A binding site that mixes hydrocarbon with charge poses a chemical problem: a partner must cover the nonpolar side chains without stranding the polar groups it takes out of water. Such a site, largely helical, is found on the target here, a DUF3572 domain-containing protein from Rhodospirillales. All structures and outcomes described come from computational prediction, and none from experiment.

The target sequence is: MDPFKTYEPKPRPVAMKMTPGDAETIALQVVAWIIGDDTMRDRFISITGCGADDLRNRIDQPAFLGSVLDFLLADESSVLAFADHVGLPPDVAMMARAKLPGWSAPN

The starting binder, a nanobody numbered sequentially along its chain, is: QVQLVESGGGPVEAGGSLRLSCAASGRTSSIVLMAWFRQAPGKEREFLSVLIGDDFPLSIADSVKGRFTMSRDPAKITVYLQMNGLKPEDTAVYYCAALRLADRVRLSSPESYNDWGQGTQVTVSS

Predicted complex (target, then binder):
Amino acid sequence: MDPFKTYEPKPRPVAMKMTPGDAETIALQVVAWIIGDDTMRDRFISITGCGADDLRNRIDQPAFLGSVLDFLLADESSVLAFADHVGLPPDVAMMARAKLPGWSAPN
Amino acid sequence: QVQLVESGGGPVEAGGSLRLSCAASGRTSSIVLMAWFRQAPGKEREFLSVLIGDDFPLSIADSVKGRFTMSRDPAKITVYLQMNGLKPEDTAVYYCAALRLADRVRLSSPESYNDWGQGTQVTVSS
Repeated sequence: MDPFKTYEPKPRPVAMKMTPGDAETIALQVVAWIIGDDTMRDRFISITGCGADDLRNRIDQPAFLGSVLDFLLADESSVLAFADHVGLPPDVAMMARAKLPGWSAPN
Repeated sequence: QVQLVESGGGPVEAGGSLRLSCAASGRTSSIVLMAWFRQAPGKEREFLSVLIGDDFPLSIADSVKGRFTMSRDPAKITVYLQMNGLKPEDTAVYYCAALRLADRVRLSSPESYNDWGQGTQVTVSS
């Protein structure tokens, strides 16, 4: 028995059990990040067809928020950049996607 | 726990301009979105605008479109509402709100916002 091994603390509880509300707020942070970069904002609008008024009308729809995460998740470098920007683990976007409508993987 | 403080209200003549500020403090890293609302005497709280990102006003109410502009200071957790061409019907208490977490996000609904300032009075005389 090594007496110096007592310094290891209990693991912190898993920081999150991802709820649908958590997933919606993660998706909102993705929207904020995308539109805060001129190039990514223009690309998002071009691909989704979603202008400012359109975004206002749809941004609080869970299915739309799922599609925002699909846009992000289509490019791994974007996923990593987003996670770094918000200071969250890189898998948070996939976890959030799984909690929003239109996710096909859980079967 | 986020605290919001509005400032910059006051009396103004019709056609005039005001710039409202909302300074956030506390656990500001938890803020997802910030929005402006107003409440005229005897009316329900009206959604005006929400900002997303650094400089992209996501939405603006039709009643003030072209006259009001929301922006933020990227160096601070401070949002602004620039109000031009003010009319007597713009007389209201103006509120800043922060969304941190909601069971369901509805940007124009006051119920989606977790934190509110005390408001700043804008009075537009003819």

Initially, binder Val32 in CDR1 rests on target Gln29. In CDR2, Ile52, Phe56 and Leu58 cover a hydrophobic patch formed by target Val31, Ala32, Ile35, Ala52, Leu55 and Ile59. From CDR3, Arg104, Val105 and Leu107 reach target Glu24, Leu28, Ile59, Asp60 and Pro62. Each mutant is made from, and compared with, the working design, the best obtained so far. Substitutions always refer to the binder.

Combining p.Asp55Pro in CDR2 with p.Ser108Asp in CDR3 is predicted to diminish binding greatly. Neither original residue holds a stable contact with the target, yet the mutant cannot be placed with confidence. Lost contacts do not explain this, although proline might distort its loop.

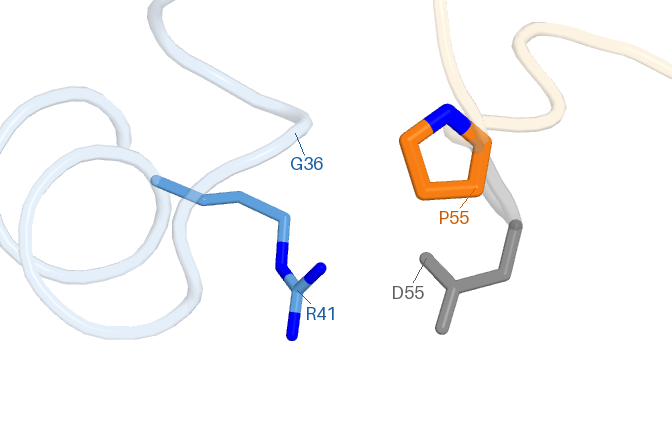
Substitution p.Asp55Pro, overlaid on the earlier pose near target Gly36 and Arg41, with the old side chain gray, the new one orange and target residues blue. In every panel, a dashed line is a polar contact in that particular model; the discussion ignores those that don't recur across predictions.

With p.Leu33Ala, p.Gly53Leu and p.Val105Thr, the modelled interface deteriorates severely. Binder Leu33 and Gly53 only graze the target, whereas Val105 lies against target Glu24 and Leu28. No reliable pose remains. A hydroxyl beside that leucine could be costly, as could bulk in place of glycine.

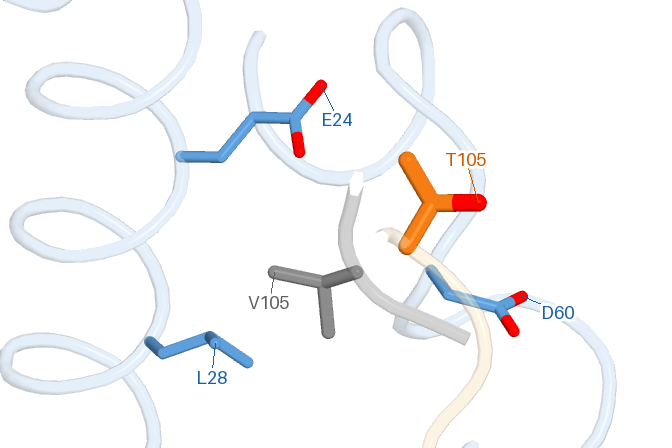
Substitution p.Val105Thr, overlaid on the earlier pose with target Glu24, Leu28 and Asp60.

Predicted affinity for the mutant carrying p.Ile52Trp, p.Ala102Tyr and p.Arg106Lys is much lower. Binder Ile52 sits on target Val31, Ala32 and Ile35, while the other two positions are marginal. The new aromatic rings may be too large, but the binding mode becomes too uncertain to tell.

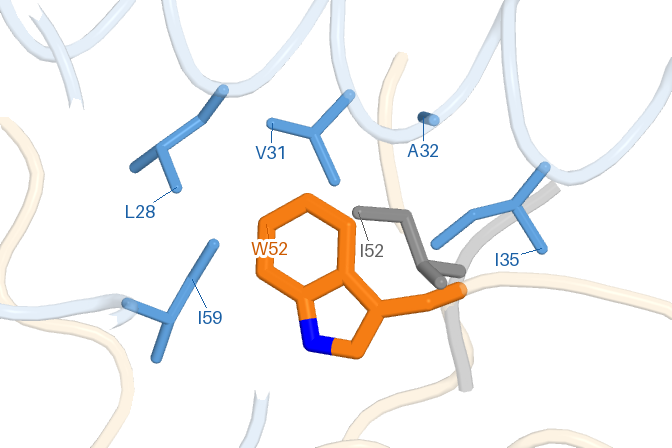
Substitution p.Ile52Trp beside target Leu28, Val31, Ala32, Ile35 and Ile59.

On its own, p.Val32Ile is predicted to diminish binding. The longer CDR1 side chain keeps target Gln29 and also reaches Thr25, so the contacts offer no obvious reason for the decline.

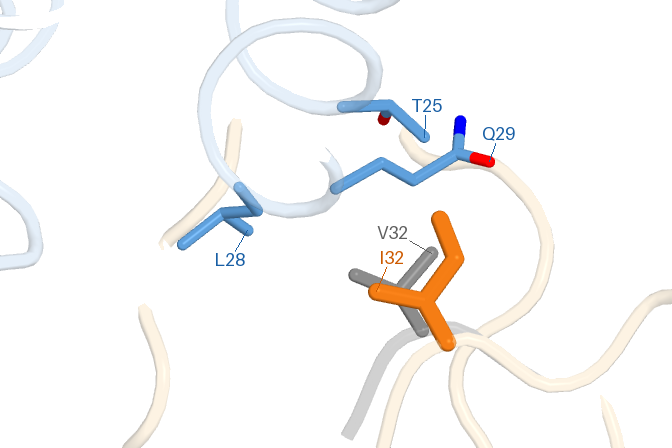
Substitution p.Val32Ile with target Thr25, Leu28 and Gln29.

When p.Val32Ile is paired with p.Leu101Tyr, the modelled interface improves greatly. Binder Leu101 only brushes target Asp22 and Thr25; tyrosine lies against Gly21, Asp22 and Thr25 and hydrogen-bonds to Asp22. The binder shifts, bringing its Ile32 onto target Leu28 and Gln29 and giving its Ala102 a backbone hydrogen bond to target Thr25. Since isoleucine alone is unfavorable, the gain appears to depend on tyrosine, whose ring and hydroxyl suit a surface of small and polar residues. Both substitutions enter the working design.

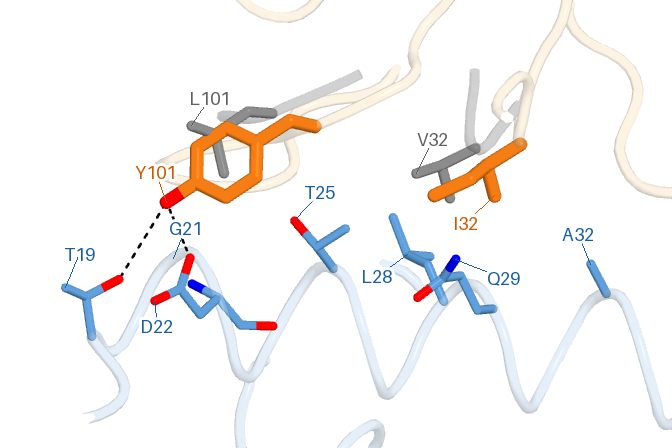
Substitutions p.Leu101Tyr and p.Val32Ile with target Thr19, Gly21, Asp22, Thr25, Leu28, Gln29 and Ala32.

Together, p.Leu58Pro and p.Val105Ala give much lower predicted affinity. Binder position 58 loses its hold on target Leu55 and Ile59. Alanine at 105 keeps the backbone hydrogen bond to target Glu24 but gives up valine's packing on Glu24, Leu28 and Asp60. The pose moves, drawing binder Ile52 off target Val31 and Ala32 and setting binder Asp55 near the like-charged target Asp38. Reduced hydrophobic coverage is a plausible cause.

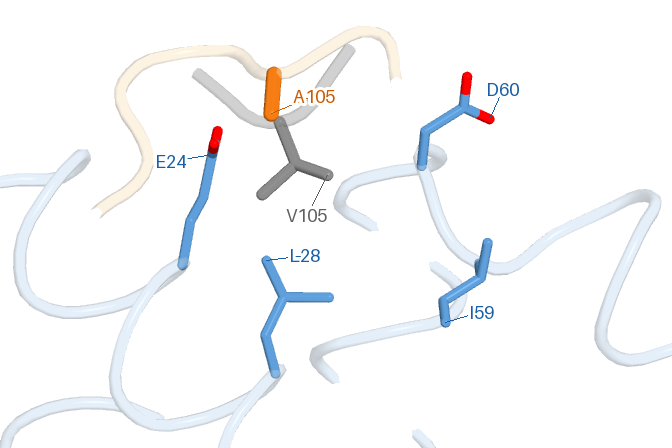
Substitution p.Val105Ala with target Glu24, Leu28, Ile59 and Asp60.

The modelled interface deteriorates with p.Arg104Pro and p.Leu107Ile. Binder Arg104 forms a salt bridge with target Glu24, hydrogen-bonds to the Asp60 backbone and rests on Pro62; proline merely skims Glu24. Isoleucine at 107 still meets target Ile59, making position 104 the likelier, though unproven, source of the loss.

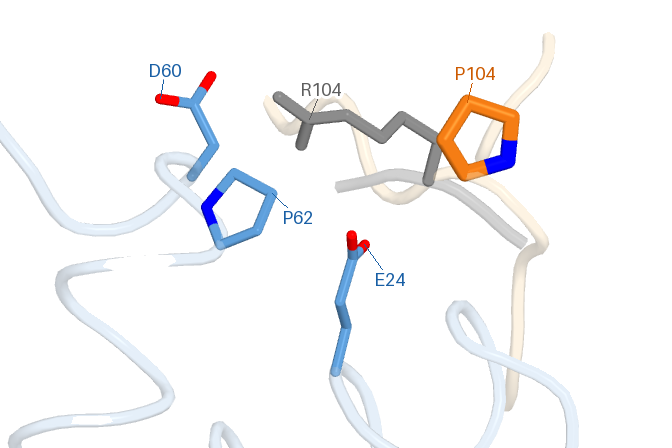
Substitution p.Arg104Pro with target Glu24, Asp60 and Pro62.

The combination of p.Pro57Leu, p.Tyr101Pro and p.Ala102Phe is predicted to diminish binding sharply. Binder position 57 retains its backbone hydrogen bond to target Arg56, but CDR3 loosens. Positions 101 and 102 lose their hydrogen bonds to target Asp22 and Thr25 and make only glancing contact, while binder Arg104 parts from target Glu24 and Pro62. The damage therefore probably arises in CDR3.

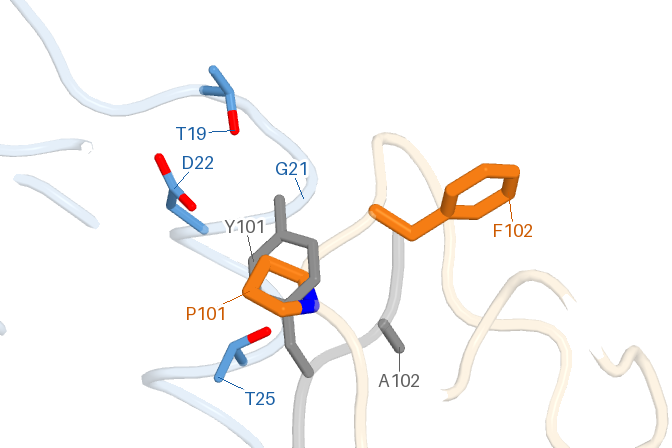
Substitutions p.Tyr101Pro and p.Ala102Phe with target Thr19, Gly21, Asp22 and Thr25.

After p.Tyr101His, predicted affinity is essentially unchanged. Histidine covers less surface but still hydrogen-bonds to target Asp22 and lies on Thr25, suggesting that a ring with a hydrogen-bond donor is what counts. The working design keeps tyrosine.

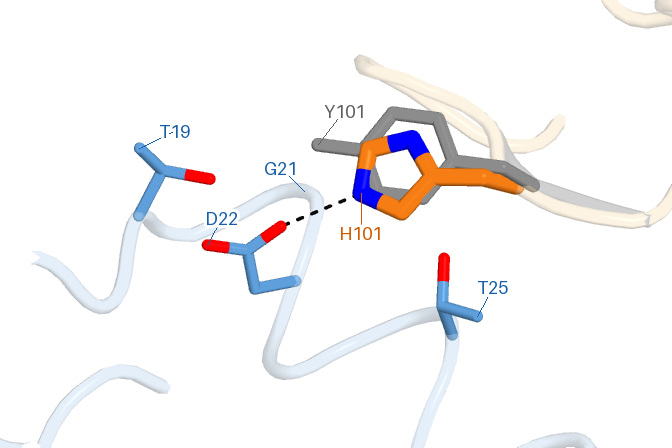
Substitution p.Tyr101His with target Thr19, Gly21, Asp22 and Thr25.

The substitution p.Ile52Met is predicted to boost binding. In the working design, isoleucine touches target Val31 and Ala32; methionine extends to Ile35 and Ile59 as well. Its flexible, unbranched chain probably follows the hydrophobic patch more closely, and it is carried forward.

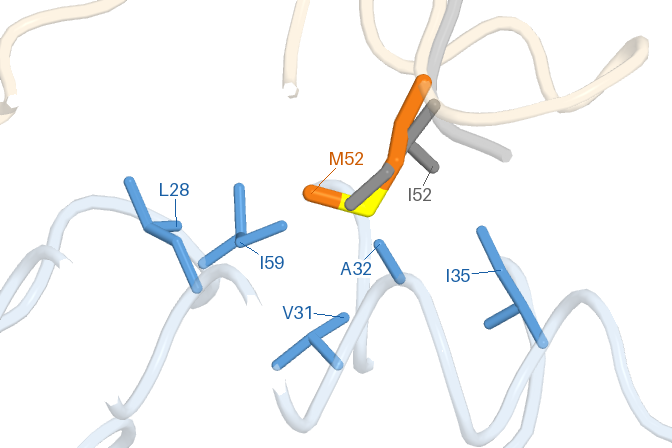
Substitution p.Ile52Met with target Leu28, Val31, Ala32, Ile35 and Ile59.

With p.Pro57Leu alone, predicted affinity is higher. Either residue makes a backbone hydrogen bond to target Arg56, so the contacts leave the gain unexplained; removing proline's constraint may let CDR2 settle. Leucine joins the working design, and the result further implicates CDR3 in the earlier mutant containing this substitution.

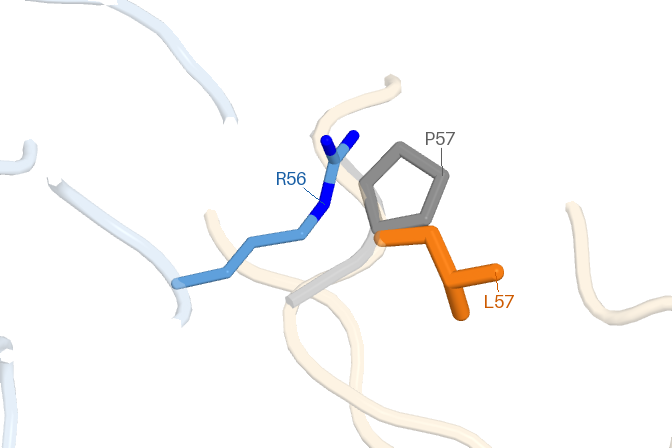
Substitution p.Pro57Leu beside target Arg56.

Introducing p.Ile32Leu and p.Phe56Asn makes the modelled interface deteriorate severely. Binder Ile32 rests on target Leu28 and Gln29, and Phe56 spans target Ile35, Ala52, Leu55 and Arg56. The mutant has no dependable pose. A small polar amide seems ill suited to that largely nonpolar surface, although the change at 32 may contribute.

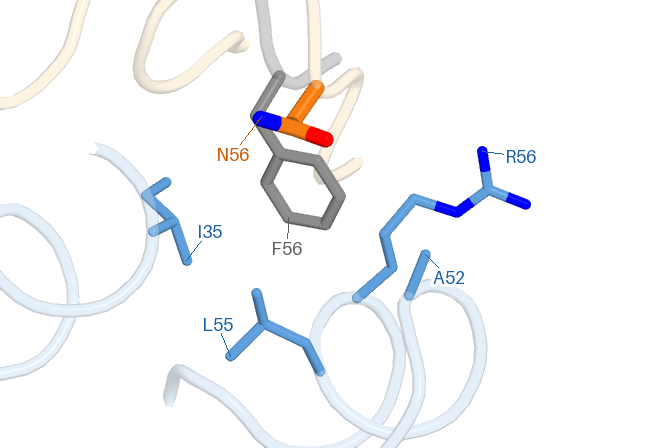
Substitution p.Phe56Asn with target Ile35, Ala52, Leu55 and Arg56.

For p.Phe56Leu, p.Asp103Asn and p.Val105Leu together, the modelled interface improves. Leucine at 56 covers only target Ile35 and Leu55. Leucine at 105 keeps the backbone hydrogen bond to target Glu24 and packing on Leu28 and Asp60, while binder Ala102 gains packing, and Arg104 a backbone hydrogen bond, with Glu24. Binder Asn103 makes little contact, but removes a negative charge near this glutamate, which may help. No substitution can be credited separately, and all three are retained.

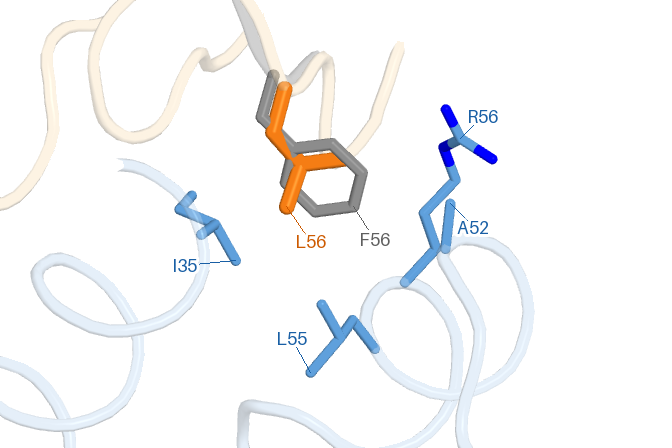
Substitution p.Phe56Leu with target Ile35, Ala52, Leu55 and Arg56.

Predicted affinity holds about level with p.Leu56Met and p.Arg100Tyr. Methionine regains target Ala52 and Arg56, while binder position 100 stays at the fringe of target Thr25. The wider coverage brings no evident benefit, and neither substitution is kept.

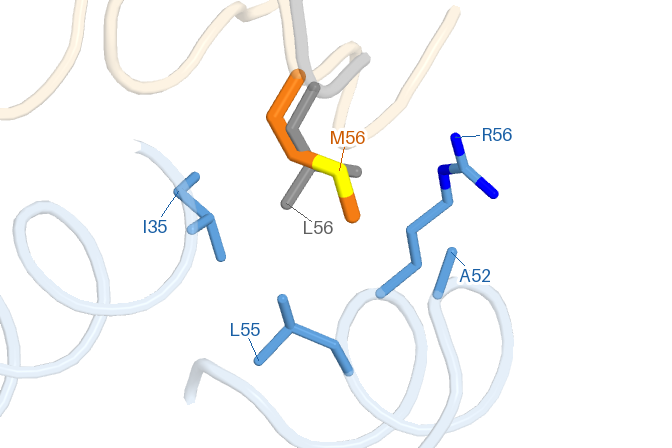
Substitution p.Leu56Met with target Ile35, Ala52, Leu55 and Arg56.

A mutant bearing p.Tyr101Asp, p.Leu105Met and p.Leu107Asn is predicted to diminish binding greatly. Binder Tyr101, by now hydrogen-bonded to target Thr19 as well as Asp22, gives way to a carboxylate that could repel Asp22. The hydrophobic partner of target Ile59 at 107 turns polar, and the residue covering Leu28 also changes. With no credible pose left, these effects cannot be separated.

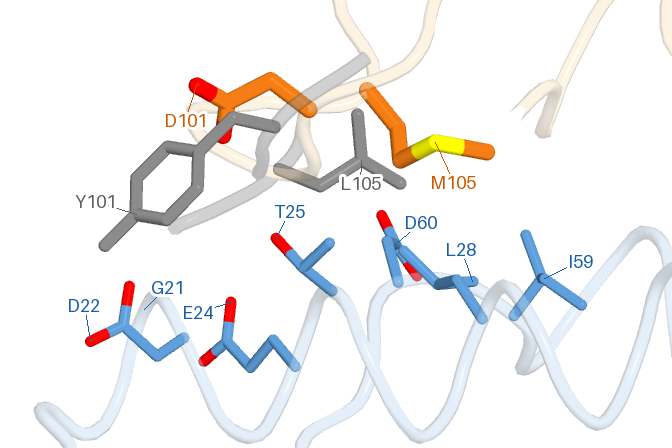
Substitutions p.Leu105Met and p.Tyr101Asp with target Gly21, Asp22, Glu24, Thr25, Leu28, Ile59 and Asp60.

With p.Ala102Pro and p.Leu105Pro, predicted affinity is far lower. The original residues make backbone hydrogen bonds to target Thr25 and Glu24, respectively, and the mutant finds no well-defined placement. Proline lacks an amide hydrogen and restricts the backbone, so it may disrupt these bonds or the shape of CDR3.

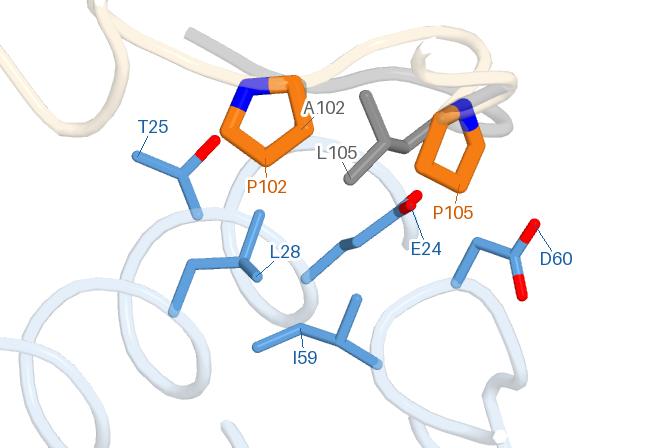
Substitutions p.Leu105Pro and p.Ala102Pro, overlaid on the earlier pose with target Glu24, Thr25, Leu28, Ile59 and Asp60.

The substitutions p.Leu56Phe, p.Arg100Leu and p.Arg104Gln leave the modelled interface about as good as before. Phenylalanine again reaches target Ala52 and Arg56, binder position 100 remains peripheral, and glutamine preserves arginine's backbone hydrogen bond to target Glu24. A positive charge at 104 thus appears dispensable in this setting. The working design is unchanged.

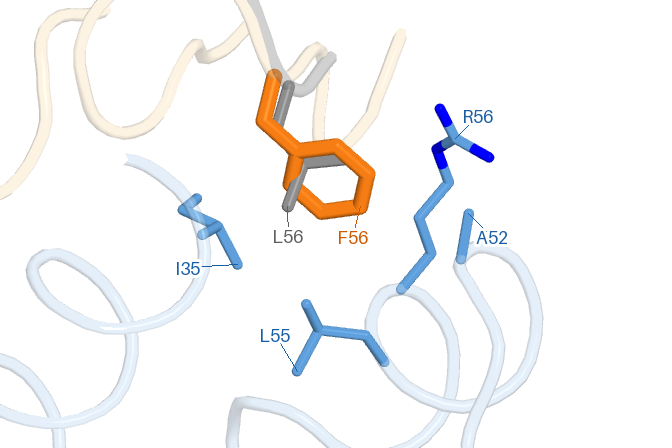
Substitution p.Leu56Phe with target Ile35, Ala52, Leu55 and Arg56.

The best design overall carries p.Val32Ile, p.Ile52Met, p.Phe56Leu, p.Pro57Leu, p.Leu101Tyr, p.Asp103Asn and p.Val105Leu. Its interface is modelled with confidence, and its predicted affinity is much higher than that of the starting nanobody.

Its sequence is: QVQLVESGGGPVEAGGSLRLSCAASGRTSSIILMAWFRQAPGKEREFLSVLMGDDLLLSIADSVKGRFTMSRDPAKITVYLQMNGLKPEDTAVYYCAALRYANRLRLSSPESYNDWGQGTQVTVSS

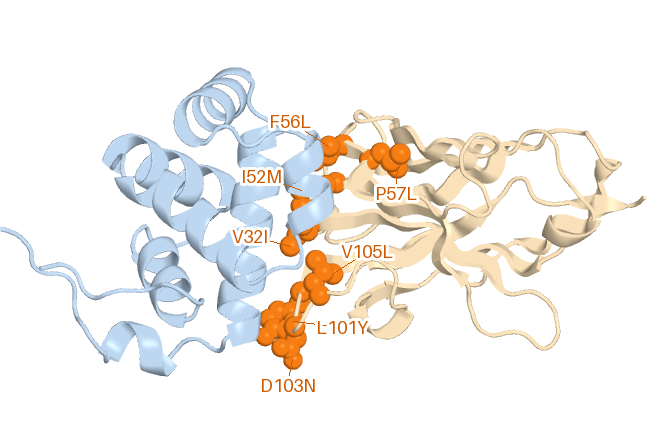
The final complex, with the target pale blue, the binder pale orange and side chains that differ from the start as orange spheres.

Against this target, the predictions favor nonpolar coverage joined to a hydrogen-bonded CDR3. Binder position 101 is best served by a donor-bearing ring, tyrosine or histidine, facing target Asp22 and Thr25. Methionine at 52 spans target Val31, Ala32, Ile35 and Ile59, while leucine, methionine or phenylalanine at 56 covers target Ile35 and Leu55. Leucine is preferred to proline at 57. The best design also has leucines at 58 and 107 against target Ile59, and at 105 against target Leu28; its isoleucine at 32 is supported only alongside the change at 101. Binder positions 102, 104 and 105 should keep their backbone hydrogen bonds to target Thr25 and Glu24, whereas position 100 is permissive. The predictions argue against proline in this stretch of CDR3, an acid facing target Asp22, bulky rings at 52 or 102, and small or polar residues at the hydrophobic contacts, although each of these warnings rests on mutants with several substitutions.